The target is a carrier domain-containing protein from Fibrisoma, and the sequence used here may be a single domain of it. The binder, a nanobody, addressed a site of helices and loops with an acidic stretch on one side and a mix of nonpolar and charged residues on the other.

Target sequence: MTNDFDMTDSMNAPVRRMLREMGVRQEALTNEADLTLDLGLDSLDRIDLLVQLEIRYGIRIVDQEWHRLHTIRQMEYYVAEQIGRKRCLTSSLVKADIETAA

Starting nanobody: QVQLVESGGGLVQAGDSLRLACAASGITLSNYSLGWFRQAPGKEREYIARINRRRGSTYYADSVKGRYTISRDNAKNTAYLQMNSLKPEDTANYYCAAIRGPFIPLKEEFYDYWGQGTQVTVSS

Folding the sequences together gives this model.
Amino acid sequence: MTNDFDMTDSMNAPVRRMLREMGVRQEALTNEADLTLDLGLDSLDRIDLLVQLEIRYGIRIVDQEWHRLHTIRQMEYYVAEQIGRKRCLTSSLVKADIETAA
Amino acid sequence: QVQLVESGGGLVQAGDSLRLACAASGITLSNYSLGWFRQAPGKEREYIARINRRRGSTYYADSVKGRYTISRDNAKNTAYLQMNSLKPEDTANYYCAAIRGPFIPLKEEFYDYWGQGTQVTVSS
């Protein structure tokens, strides 16, 4: 399904932000950019990016899923989904703790 | 003043090997990611090899993969392109290019500095 609702175009999107902090030029950060072929990240660079995203946003990224993603658009969509899952889970746990503290 | 100077080109026969050098002045090459491009007569310039600064990872165009090796010698402030099993279709003007930063983009428009080129001619 094509996602008409694409939030990954922002310069402040998680993957773009991390890539800029790692030293990738902002002008190269297009949705179609392939991290390896267009931007020159090797397999260790992609793992470093994964780790920084997990630390920065408090999320878990599944290695097998991550390694199948190639472009900024794909990675931004995936990361946005993980952030959404974390927010949903965290909100539920905090609510449950408050309601049972009696 | 930043300058990249290519050398080592010449006339060789098919099957021969040749090593190009790209000597840098005005910059410390170890702070740069490096690329080699070539341009055959009447054609657009094409990417052939890249080496990023961060961990020295290399990337090659399919047309040269397995035959060419990019490297650098930071003590000599020089990059190299080893070209083996040369073919007549490798005939071109060869350019080195540098971009400051840990990663090497594919597109030539992002490179900060370019050499003037060195001609390689491969006869059959």

All structures and effects described here were computed, with each predicted complex judged at its interface, and none was measured. Residues are numbered sequentially along each chain, not by an antibody numbering scheme.

In the starting model, the nanobody's CDR2 faced the target from Leu37 to Asp48, a stretch that includes the acidic Asp42, Asp45 and Asp48. CDR3 covered the target from Met22 to Ala28 and also reached Asp38, Leu41 and Asp45. Each candidate was built on the current lead, meaning the best design up to that point, and compared with it. Every substitution was in the nanobody.

The first candidate combined Asn52Ile and Arg54Pro in CDR2. Asn52 had donated a hydrogen bond to the backbone of the target's Gly40, and Arg54 had formed salt bridges with the target's Asp45 and Asp48. The pair was computed to be unfavorable, and the starting design remained the lead. No reliable binding geometry emerged. Isoleucine has no polar side-chain group, and proline both removes the charge and restricts the loop backbone, so either could have been responsible.

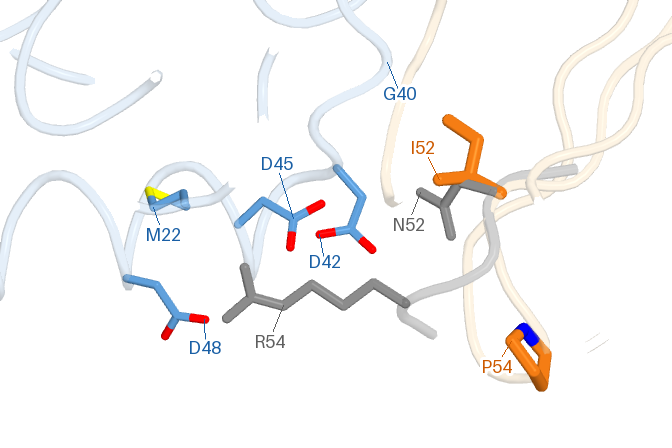
Asn52Ile and Arg54Pro, laid onto the earlier design's pose near target Met22, Gly40, Asp42, Asp45 and Asp48, with old side chains in gray, new ones in orange and target residues in blue. The close-ups each come from a single predicted structure, whose polar contacts are dashed; the text goes by what most predictions agree on, which may be fewer bonds.

Arg100Glu and Pro105Tyr came together in CDR3. Arg100 had only grazed the target's Arg25, while Pro105 had made marginal contact with its Asp38 and Leu39. This candidate outperformed the starting design in silico and became the current lead, carrying both substitutions forward. Tyr105 lay against the target's Val24, Arg25, Ala28 and Leu39 and hydrogen-bonded to the Arg25 backbone. The backbones of the nanobody's Glu100 and Phe110 also formed hydrogen bonds to Arg25, and its Phe103 gained contact with the target's Gly23. The tyrosine probably filled a patch that proline could not reach, and removing a positive charge near Arg25 may have helped, but this comparison could not divide the credit.

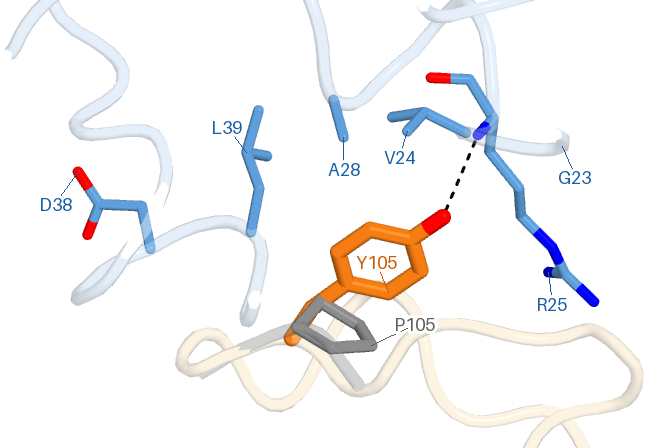
Pro105Tyr with target Gly23, Val24, Arg25, Ala28, Asp38 and Leu39.

Pro102Ala altered a CDR3 residue that had rested against the target's Gly23. The substitution was predicted to diminish binding and was not kept. Alanine only brushed the target's Met22 and Gly23. The nanobody's Arg50 gained a hydrogen bond to the backbone of target Thr36, but the bonds from the Glu100 backbone to target Arg25 and from the Leu106 backbone to target Asp38 disappeared. Losses on both sides of the substitution suggested that the proline ring helped hold CDR3 in shape.

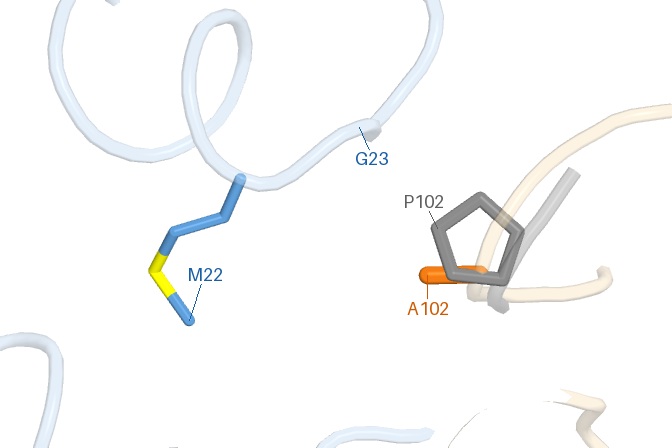
Pro102Ala beside target Met22 and Gly23.

Further along CDR3, Phe110Asp was paired with Asp112Asn. Phe110 had covered the target's Glu27 and Ala28 while its backbone bonded to Arg25, and Asp112 had formed a salt bridge with that same arginine. The combination was predicted to be strongly deleterious, leaving the lead unchanged. The complex could not be modelled with confidence. An aspartate at 110 would replace an aromatic surface with a negative charge near Glu27, and an asparagine at 112 would give up the ion pair. Both were plausible causes, and neither was tested alone.

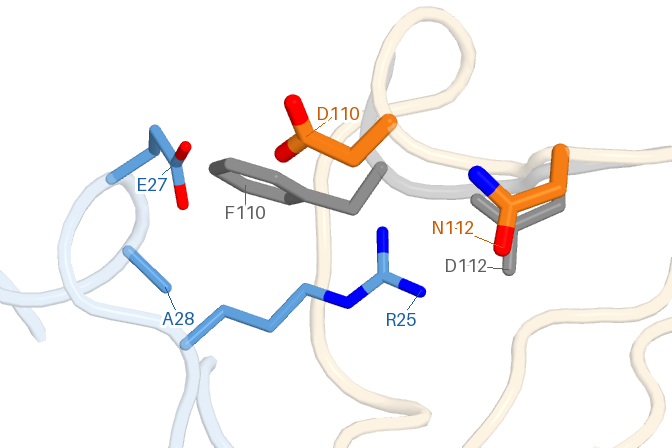
Phe110Asp and Asp112Asn, laid onto the earlier design's pose near target Arg25, Glu27 and Ala28.

In CDR2, Ser57Tyr replaced a small residue whose hydroxyl had hydrogen-bonded to the target's Asp42. The candidate underperformed the current lead in silico and was set aside. Tyrosine leaned on Asp42 without making that bond, and the nanobody's Phe103 lost its contact with the target's Asp45. Although tyrosine also carries a hydroxyl, it probably held the group too far from the backbone to do the serine's job.

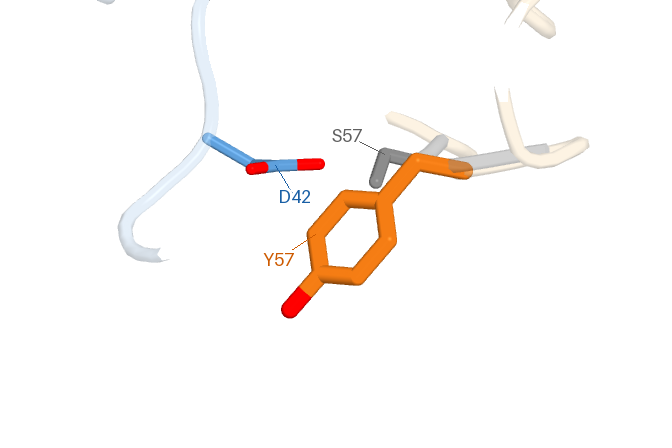
Ser57Tyr next to target Asp42.

Tyr105Arg exchanged the CDR3 ring that had spanned the target's Val24, Arg25, Ala28 and Leu39 and bonded to the Arg25 backbone. It was computed to be highly unfavorable, so tyrosine stayed. The prediction gave no dependable placement for this nanobody. A flexible, positively charged side chain was probably a poor match for a largely nonpolar patch bordered by the target's own arginine.

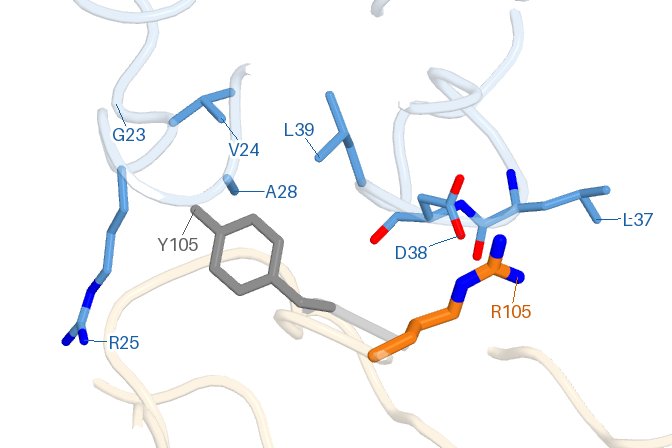
Tyr105Arg, laid onto the earlier design's pose among target Gly23, Val24, Arg25, Ala28, Leu37, Asp38 and Leu39.

Ile99Glu put an acid in CDR3 where isoleucine had made nonpolar contact with the target's Arg25. The change was predicted to be deleterious and was dropped. Glu99 did form a salt bridge with Arg25, and the nanobody's Ile104 gained a backbone-to-backbone hydrogen bond with the target's Gly40, but the Glu100 backbone lost its bond to Arg25. That arginine already had a partner in the nanobody's Asp112, so another acid may have added too little to repay the cost of shedding water and disturbing its neighbor.

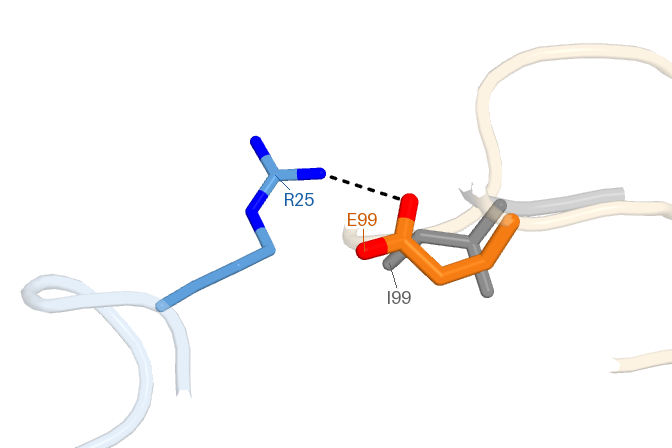
Ile99Glu beside target Arg25.

The next candidate carried Tyr59Asn in CDR2 and Phe110Tyr in CDR3. Tyr59 had sat against the target's Gly40 and hydrogen-bonded to its backbone, while Phe110 had lain over Glu27 and Ala28 with a backbone bond to Arg25. Together the substitutions were predicted to diminish binding, and neither was retained. Asn59 made no consistent contact with the target. Tyr110 preserved what phenylalanine had done and added a hydrogen bond to the Glu27 backbone. The contacts therefore pointed to the missing ring at 59 as the likelier cause, although the pairing left that unproven.

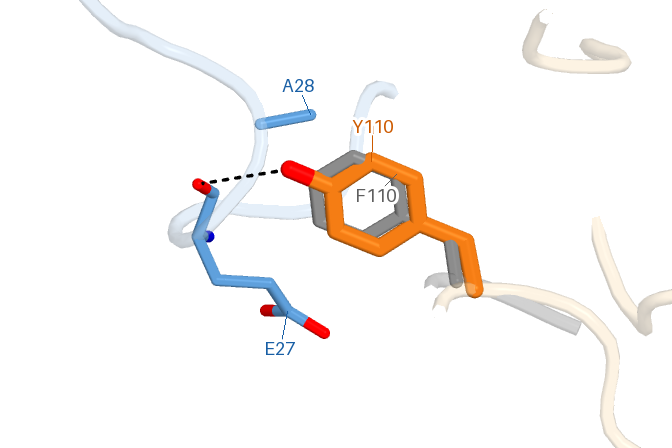
Phe110Tyr with target Glu27 and Ala28.

Tyr59Phe removed only the hydroxyl from the CDR2 residue that had contacted the target's Gly40 and bonded to its backbone. This substitution was computed to be favorable, and the candidate became the current lead. Phe59 gave up the hydrogen bond but kept its ring against Gly40 and also reached the target's Thr36. The useful part of this residue appeared to be its flat, nonpolar face, which can approach closely where glycine leaves the backbone exposed. The hydroxyl may have cost more to take out of water than its bond returned.

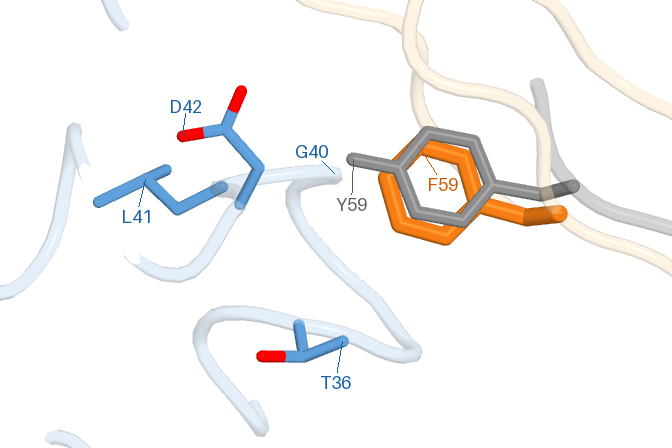
Tyr59Phe near target Thr36, Gly40, Leu41 and Asp42.

Arg55Gln neutralized a CDR2 residue that, in the current lead, formed salt bridges with the target's Asp42, Asp45 and Asp48 and lay along Leu44. Binding was predicted to diminish sharply, and the arginine was kept. Glutamine still touched Asp42 and Leu44 and hydrogen-bonded to Asp45, but the salt bridges were gone. A neutral amide was probably no substitute for a positive charge amid this cluster of carboxylates.

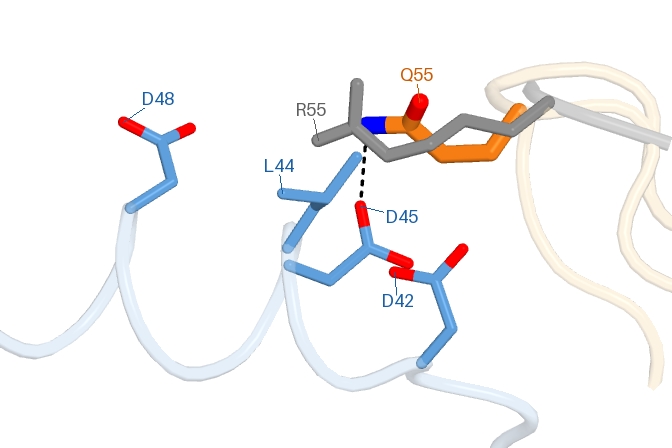
Arg55Gln among target Asp42, Leu44, Asp45 and Asp48.

Leu106Tyr enlarged a CDR3 residue whose backbone had hydrogen-bonded to the backbone of the target's Asp38. The candidate underperformed by a wide margin in silico and was not carried forward. Tyr106 kept that bond and added side-chain contact with Asp38, so the contacts did not explain the result. The larger, more rigid side chain may have strained the loop or crowded the acid.

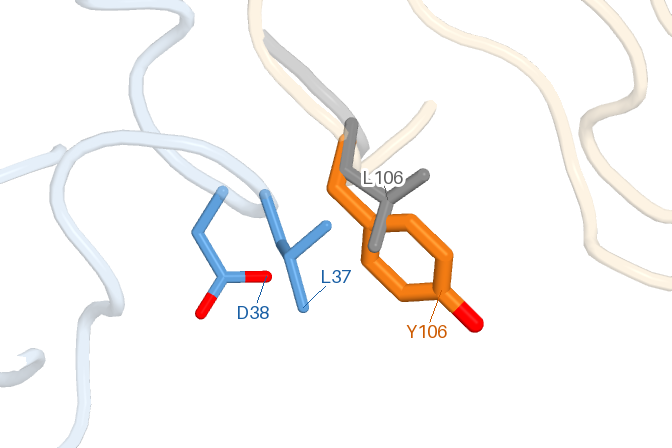
Leu106Tyr beside target Leu37 and Asp38.

Tyr105Pro restored the starting residue while leaving Glu100 in place, removing the ring that had covered the target's Val24, Arg25, Ala28 and Leu39. The reversion was computed to be unfavorable, and the lead stood. Proline made only a glancing contact with the target's Asp38, and the nanobody's Phe110 lost its backbone bond to Arg25. This showed that Tyr105 contributed in its own right, probably both by covering the patch and by supporting the nearby part of CDR3. The separate value of Glu100 remained unknown.

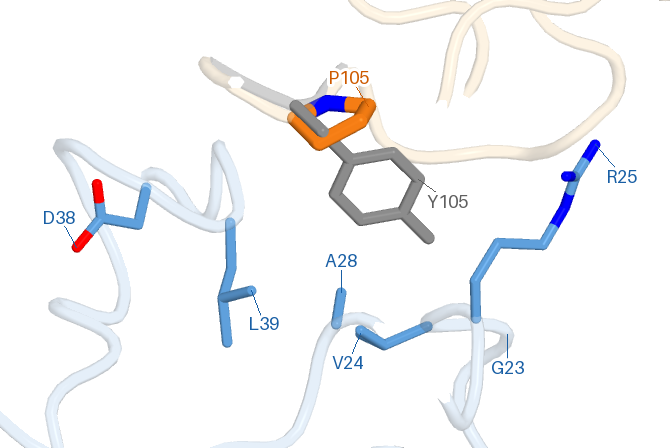
Tyr105Pro with target Gly23, Val24, Arg25, Ala28, Asp38 and Leu39.

Tyr105Val placed a small, branched side chain at the same position, where tyrosine had bridged from the target's Val24 to Leu39 and bonded to the Arg25 backbone. Valine was predicted to be deleterious and was not adopted. It reached only Leu39, while the nanobody's Phe103 lost contact with target Gly23 and Phe110 lost its backbone bond to Arg25. Nonpolar character alone did not seem sufficient. Taken with arginine and proline, the result suggested a need for tyrosine's combination of reach, a broad uncharged face and a hydrogen-bonding tip.

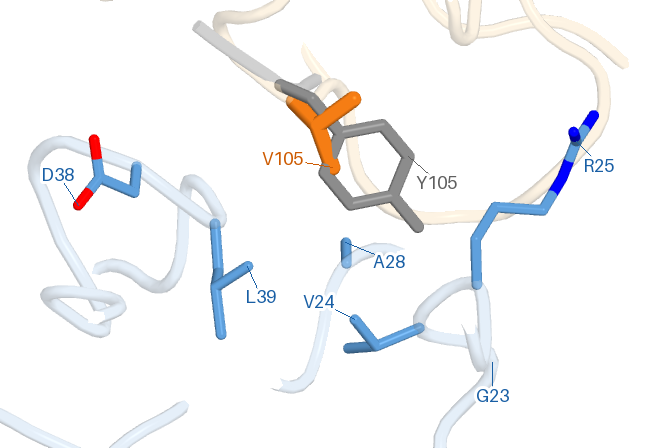
Tyr105Val with target Gly23, Val24, Arg25, Ala28, Asp38 and Leu39.

Ser57Arg introduced a positive charge in CDR2 where serine had touched and hydrogen-bonded to the target's Asp42. It underperformed in silico, so serine remained. Arg57 lay against Asp42 but formed neither a salt bridge nor a hydrogen bond with it, and the only gain was some contact between the nanobody's Arg54 and the target's Asp45. As with tyrosine, the long side chain probably carried its polar end past an acid that serine met at short range.

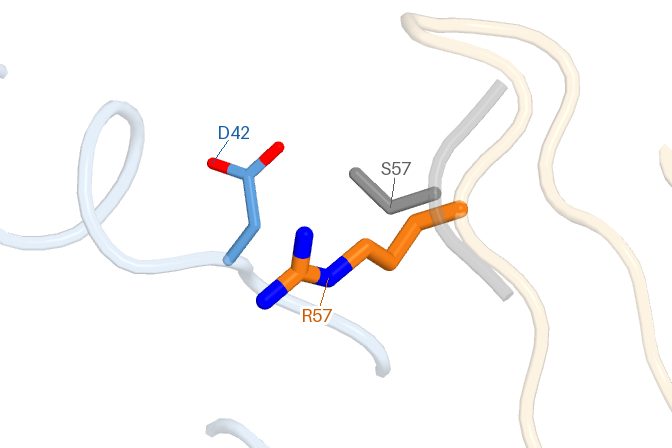
Ser57Arg next to target Asp42.

Leu106Phe and Phe110Ser were made together in CDR3. Leu106 had bonded backbone to backbone with the target's Asp38, and Phe110 had covered Glu27 and Ala28 while its backbone bonded to Arg25. The pair was computed to be strongly unfavorable and was discarded. No trustworthy model of the complex resulted. An aromatic ring at 106 had already fared badly alone, and loss of the ring at 110 had featured in another poor pairing, so both substitutions were suspect.

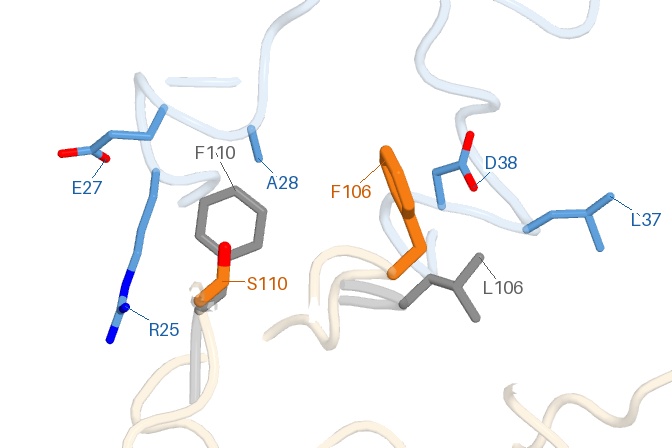
Leu106Phe and Phe110Ser near target Arg25, Glu27, Ala28, Leu37 and Asp38.

Arg50Met changed a CDR2 residue that had hydrogen-bonded to the backbone of the target's Leu37. This was predicted to diminish binding greatly, and the lead was unchanged. The nanobody could no longer be positioned with any certainty. Methionine keeps much of arginine's length but lacks its charge and hydrogen-bond donors, which suggested that the guanidinium group was an important anchor even without a salt bridge.

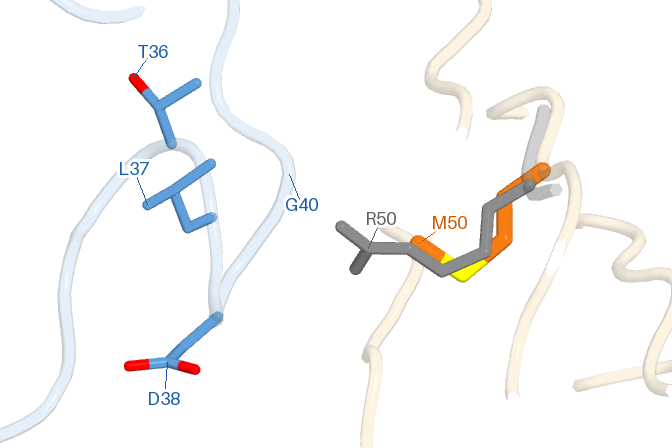
Arg50Met near target Thr36, Leu37, Asp38 and Gly40.

Ile104Phe altered a CDR3 residue that had only skimmed the target's Asp38, Leu39 and Gly40. It was predicted to boost binding substantially, and the candidate became the current lead. Phe104 itself was still just at the edge of contact with the same residues. Elsewhere in the nanobody, Arg50 gained a hydrogen bond to the backbone of target Thr36 and Phe59 gained contact with Asp42, while Ile99 drew away from Arg25 and Phe103 from Gly23. Direct contacts did not account for so large a gain. The ring may have acted indirectly, settling CDR3 against the rest of the nanobody and seating CDR2 better.

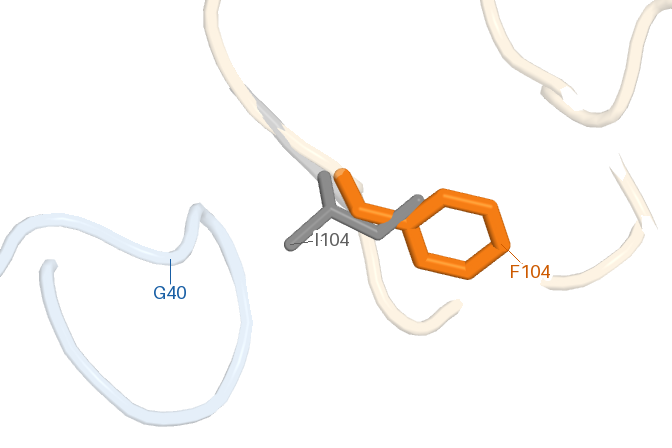
Ile104Phe beside target Gly40.

Arg55Tyr put an aromatic residue in place of the CDR2 arginine, which in this lead formed salt bridges with the target's Asp42 and Asp45 and touched Leu44. The substitution was predicted to be highly deleterious and was not kept. Tyrosine rested against Asp42, Leu44 and Asp45 and hydrogen-bonded to Asp48. Like glutamine, it stayed in contact while giving up the charge, reinforcing the inference that electrostatic pairing mattered most here.

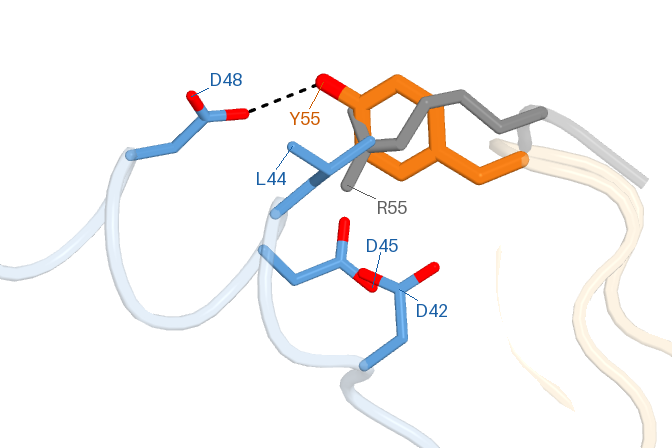
Arg55Tyr among target Asp42, Leu44, Asp45 and Asp48.

Asn52Tyr in CDR2 was combined with Pro102Lys in CDR3. Asn52 had hydrogen-bonded to the backbone of the target's Gly40, and Pro102 had sat against Gly23. This candidate fell far short of the current lead in silico, and both substitutions were dropped. Its predicted placement was too uncertain to interpret. Tyrosine may have been too bulky for the asparagine's spot, and lysine may have loosened CDR3, as alanine seemed to, but the two effects could not be separated.

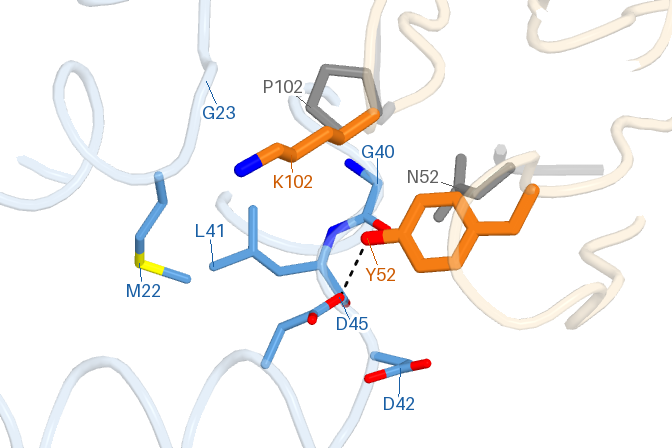
Asn52Tyr and Pro102Lys near target Met22, Gly23, Gly40, Leu41, Asp42 and Asp45.

The best design overall carried Tyr59Phe, Arg100Glu, Ile104Phe and Pro105Tyr. It far outperformed the starting nanobody in silico, and its interface was predicted with confidence.

Final nanobody: QVQLVESGGGLVQAGDSLRLACAASGITLSNYSLGWFRQAPGKEREYIARINRRRGSTFYADSVKGRYTISRDNAKNTAYLQMNSLKPEDTANYYCAAIEGPFFYLKEEFYDYWGQGTQVTVSS

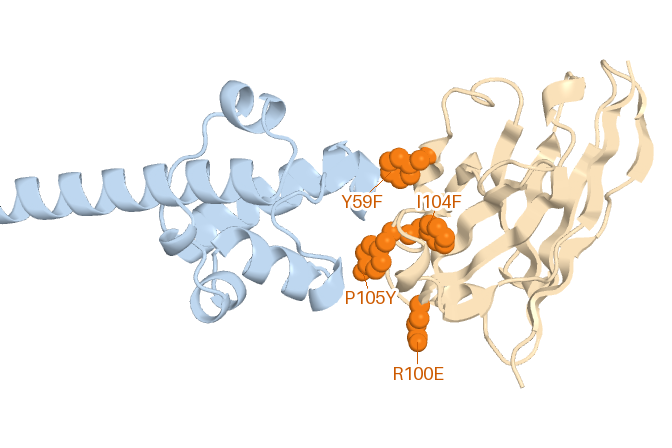
The whole final complex, with the target in pale blue, the nanobody in pale orange and the side chains that differ from the start as orange spheres.

On the target's acidic side, the predictions favored positive charge and well-placed hydrogen-bond donors in CDR2. The clearest preferences were arginine at 55 for the target's Asp42 and Asp45, arginine at 50 for the Thr36 and Leu37 backbone, and a small serine at 57 for Asp42. At 59, phenylalanine over the target's Gly40 was preferred to tyrosine. The nanobody's Asn52 and Arg54 also held polar contacts in the final model, though they were changed only in pairs.

In CDR3, the predictions favored tyrosine at 105 across the target's Val24, Arg25, Ala28 and Leu39, phenylalanine at 104 despite its scant direct contact, proline at 102 and leucine at 106. The nanobody's Phe103, never varied, lay against the target's Met22, Val24, Leu41 and Asp45. Phe110 over Glu27 and Ala28, and Glu100 and Asp112 at Arg25, completed the interface without being tested singly. The predictions argued against neutralizing 50 or 55, enlarging 57 or 106, shrinking or charging 105, and adding an acid at 99. A new salt bridge or extra contact was often not enough, and the modelled gains all came from candidates with a new or altered aromatic residue that left the CDR2 arginines intact.